# A nanobody interface with the Tir chaperone CesT

The starting nanobody covered a surface of Chromobacterium CesT, the Tir chaperone protein, made up of a helix end, the loop after it and a nearby strand.

Target sequence: MHDLTAFHHCAAELLRHLGFDAPQPAAGQEVVSLTVEQRFTLHLGAIDQDSWFMQADLGDALPSPSAALLERALRGNQIAARPWQPVAALDTEGRLGCWLRLPSHGVDLPMLAAALDALIAAAEDLLGQAEAALPR

Starting nanobody: QVQLQESGGGLVQAGGSLRLSCAASGSGLIFLTMGWYRQAPGKQRELVAHSNRNGISIYADSVKGRFTISRDNAKNTVYLQMNSLKPEDTAVYYCNAKTEDRSGRISYYWGQGTQVTVSS

All structures and outcomes here came from computation, not measurement. Numbering is sequential along each chain, and residues belong to the nanobody unless marked as the target's.

T33 in CDR1 and H50, N52, I56 and I58 in CDR2 surrounded target F20. The CDR2 backbone hydrogen-bonded to target T35 and E37, while K98 and Y108 in CDR3 met target D21. Each step was compared with the baseline, the best design up to that point.

## Step 1: N to I at position 54, G to R at position 55

Set against the baseline, this variant was indistinguishable in predicted binding and was not kept. Isoleucine, like asparagine, only grazed target E37. R55 retained the backbone hydrogen bond to that glutamate and added packing, with no net benefit from the pair.

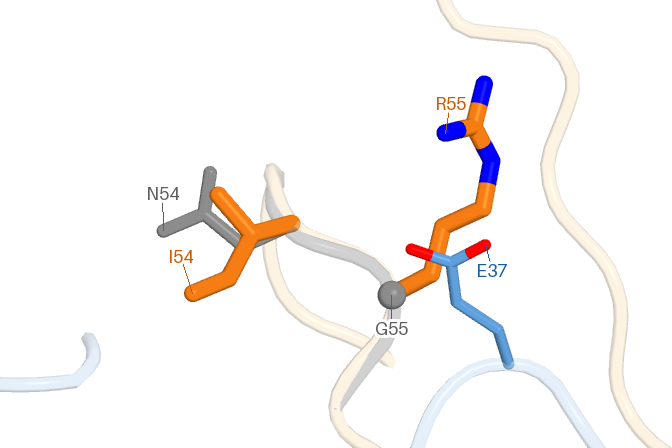
N to I at position 54 and G to R at position 55 beside target E37, with old side chains gray, new ones orange and target residues blue. Only one of the repeated predictions is pictured each time, with dashes for its possible hydrogen bonds; the discussion ignores those that don't recur across predictions.

## Step 2: N to R at position 54

The predicted effect on binding was positive, and this became the baseline. Where asparagine had brushed target E37, arginine formed a salt bridge with D117 on a target helix. Its length and positive charge probably supplied the gain.

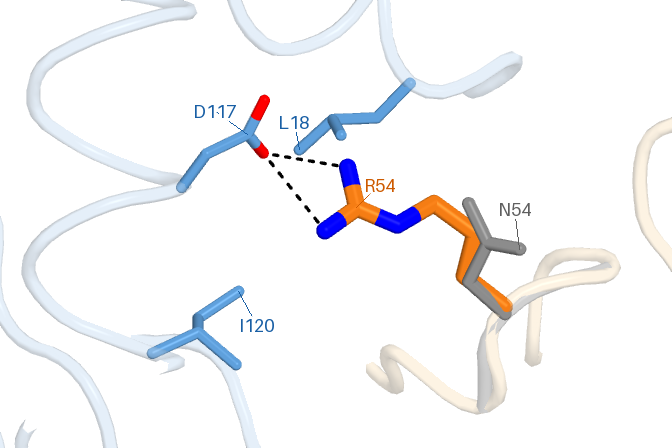
N to R at position 54, with target L18, D117 and I120.

## Step 3: T to V at position 33, G to K at position 55

Predicted affinity was gained, and both changes were carried forward. Threonine had rested against target F20; valine, with a methyl replacing the hydroxyl, also met target G19. K55 kept the backbone bond to target E37 and added packing, while I56 lost contact with target F20. Neither change could be credited alone.

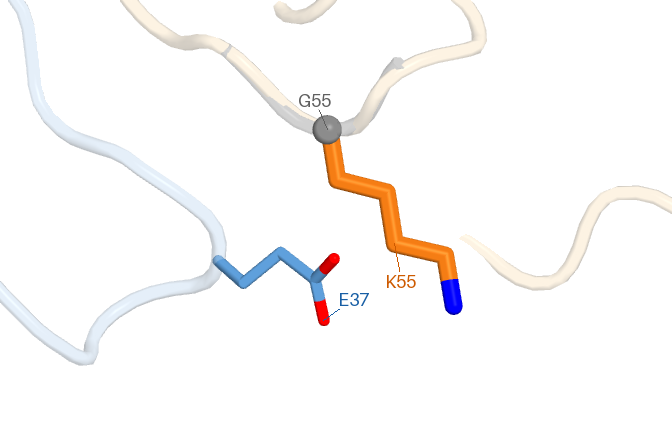
G to K at position 55, beside target E37.

## Step 4: Y to K at position 59, K to N at position 98

These changes were predicted to be detrimental to binding and were dropped. The shorter, neutral N98 lost the salt bridge to target D21 and the hydrogen bond to target G19. K59 scarcely reached target T35, and Y108 stopped packing against target D21. New contacts with target T35 and E37 apparently did not compensate.

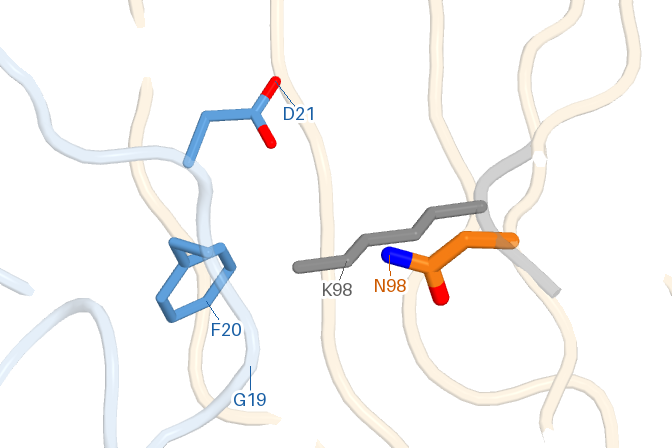
K to N at position 98, with target G19, F20 and D21.

## Step 5: K to Y at position 55, S to G at position 57

The modelled variant bound about as tightly as the baseline, which stayed. The bonds to target E37 and T35 survived, as backbone bonds can with different side chains. Framework S70 and R71 gained contacts with target E37, without evident benefit.

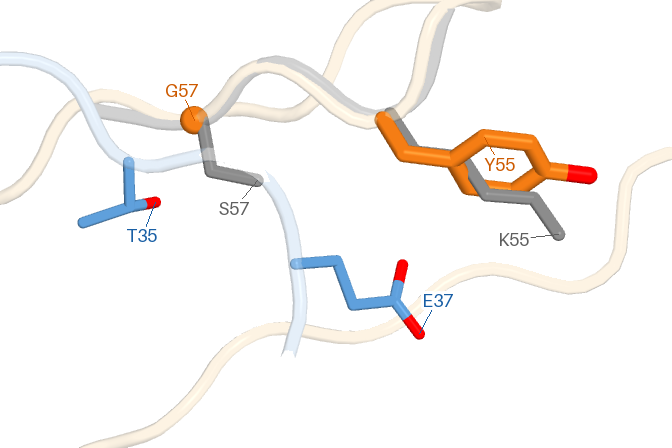
K to Y at position 55 and S to G at position 57, with target T35 and E37.

## Step 6: R to V at position 54

Against the baseline, predicted binding was inferior, so arginine remained. Valine gave up the salt bridge to target D117 for a glancing touch on target E37, and Y59 lost its packing against target T35. This supported the value of a long, positive side chain here.

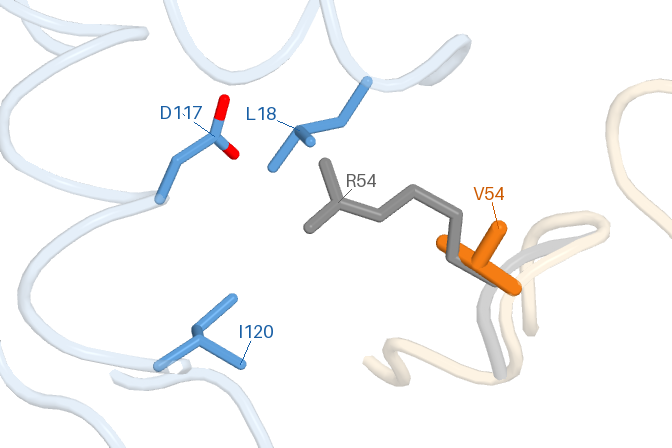
R to V at position 54, with target L18, D117 and I120.

## Step 7: H to M at position 50, S to G at position 57

The computed effect on binding was positive, and both changes entered the baseline. Flexible, nonpolar methionine replaced histidine against target F20 and may have fitted the ring better. G57 kept the backbone bond to target T35. S70 and R71 engaged target E37, while I58 left target L34 and T68 left target Q38. Glycine had brought no gain in step 5, but its different partner there left the credit unresolved.

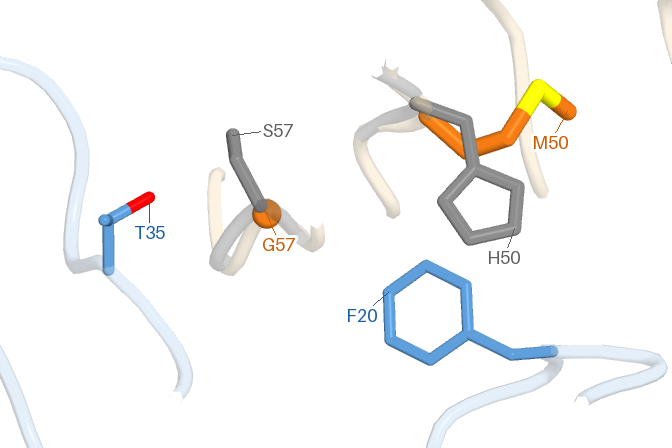
H to M at position 50 and S to G at position 57, with target F20 and T35.

## Step 8: M to Q at position 50, K to R at position 55

Predicted affinity was neither gained nor lost, and the baseline stood. Glutamine, polar but similar in length to methionine, still lay against target F20, suggesting that shape might matter more than hydrophobicity. Arginine reproduced lysine's contacts with target E37.

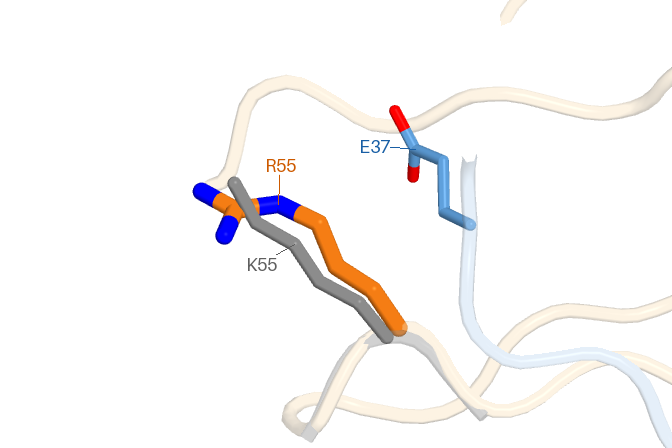
K to R at position 55, beside target E37.

## Step 9: V to G at position 33

This change was predicted to harm binding and was discarded. Valine had covered target G19 and F20, whereas glycine only skimmed the former. K98 also lost its hydrogen bond to target G19. Although I58 gained contacts with target L15 and L34, the loop seemed to need a side chain against it.

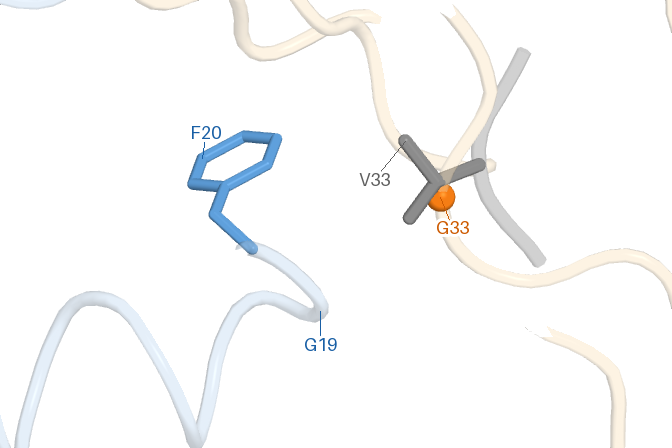
V to G at position 33, with target G19 and F20.

## Step 10: G to A at position 57

The modelled variant bound less tightly than the baseline, so glycine stayed. The backbone bond to target T35 persisted, and T68 regained contact with target Q38. These contacts did not explain the loss.

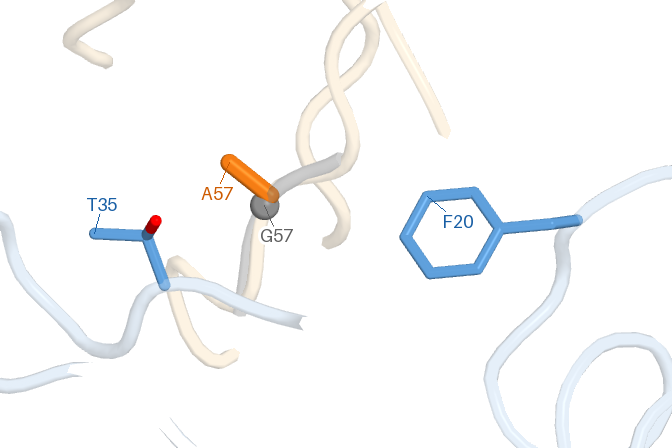
G to A at position 57, with target F20 and T35.

## Step 11: N to D at position 52, K to F at position 98

Predicted binding was far inferior to the baseline's, and the pair was rejected. The variant could not be placed reliably on CesT. Previously, N52 had hydrogen-bonded to the backbone of target L18, and K98 had paired with target D21. Aspartate lacks the amide donor and phenylalanine the charge, so either could have been responsible.

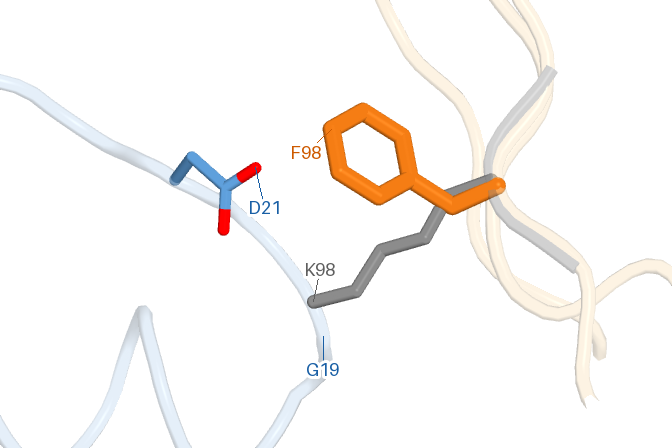
K to F at position 98, laid onto the earlier design's pose, with target G19 and D21.

## Step 12: K to H at position 55, Y to L at position 59

The predicted effect was neutral, and neither change was kept. Histidine added a hydrogen bond to target E37, and I58 regained target L34, but leucine lost most of tyrosine's contact with target T35. These shifts may have been minor or may have cancelled.

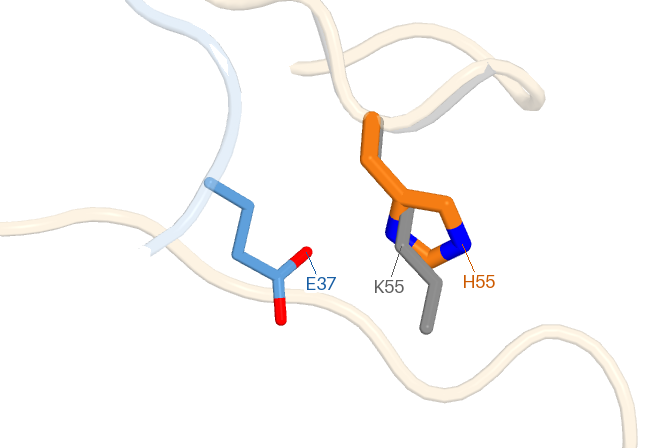
K to H at position 55, beside target E37.

## Step 13: Y to T at position 59

Computed affinity was essentially unchanged, as was the baseline. The smaller threonine made no consistent target contact, suggesting that tyrosine's packing against target T35 had contributed little.

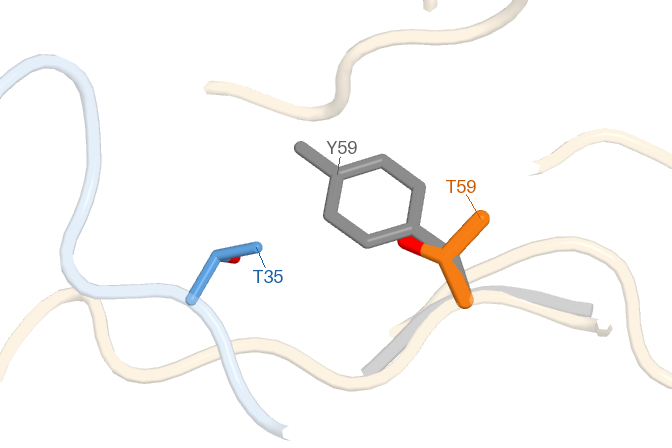
Y to T at position 59, with target T35.

## Step 14: K to T at position 55, I to R at position 56

The pair was predicted to be strongly detrimental and was dropped. No dependable binding arrangement emerged. I56 had nestled against target L18 and L34, a nonpolar patch poorly suited to a charge. Position 55 had accepted varied residues, making R56 the likelier cause, though it was not tested alone.

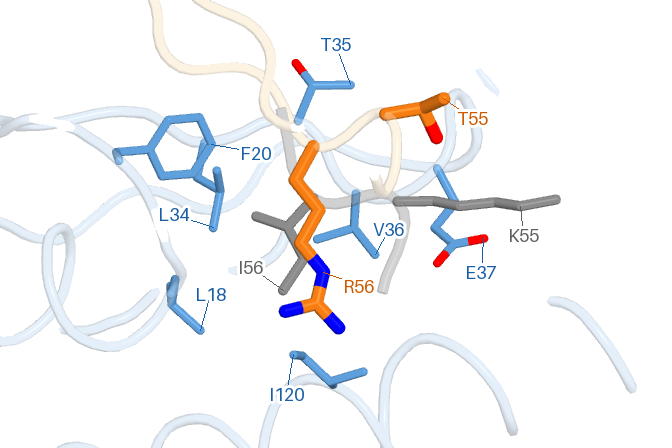
K to T at position 55 and I to R at position 56, with target residues including L18, L34 and E37.

## Step 15: N to R at position 52, R to D at position 54

The variant was predicted to bind far less tightly than the baseline and was set aside. Its position on CesT was uncertain. R52 may have crowded asparagine's site beside target L18 and F20, while D54 put a like charge in place of target D117's salt-bridge partner. Their effects were not separated.

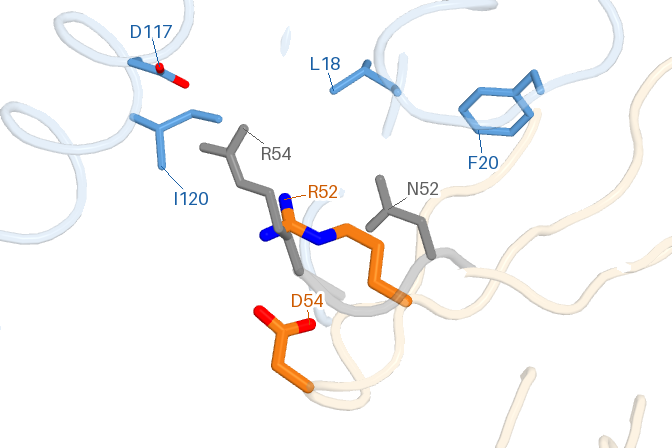
N to R at position 52 and R to D at position 54, with target L18, F20, D117 and I120.

## The changes carried forward

The best design came from step 7 and was predicted to bind far better than the start. It combined T to V at position 33, H to M at 50, N to R at 54, G to K at 55 and S to G at 57.

Final nanobody: QVQLQESGGGLVQAGGSLRLSCAASGSGLIFLVMGWYRQAPGKQRELVAMSNRRKIGIYADSVKGRFTISRDNAKNTVYLQMNSLKPEDTAVYYCNAKTEDRSGRISYYWGQGTQVTVSS

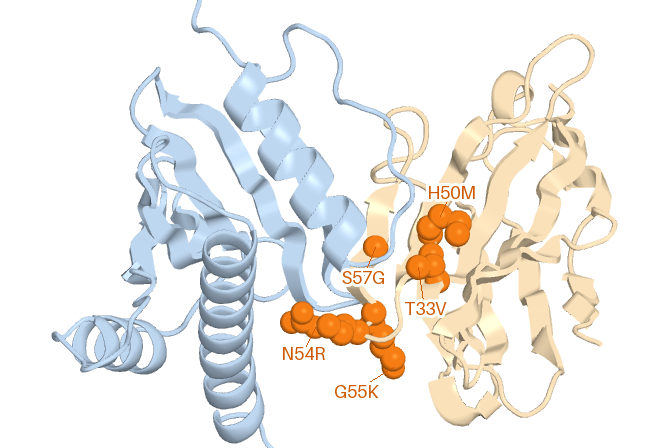
The final complex, with CesT pale blue, the nanobody pale orange and side chains differing from the start as orange spheres.

## What CesT wanted from a binder

The predictions favored nonpolar packing flanked by positive charges. V33, M50 and I58 met target F20, while I56 covered target L18 and L34. R54 paired with target D117, the best-isolated gain, and K98 joined Y108 at target D21. Support for K98, the nonpolar I56 and the amide of N52 came only from paired changes.

Positions 55 and 57 supplied backbone hydrogen bonds. Position 55 accepted diverse side chains, whereas 57 favored glycine over alanine. Position 59 tolerated threonine and, in a pair, leucine; position 50 tolerated glutamine in a pair.

The predictions argued against removing the side chain at 33, losing the positive charge at 54 or 98, or introducing charge at 52 or 56.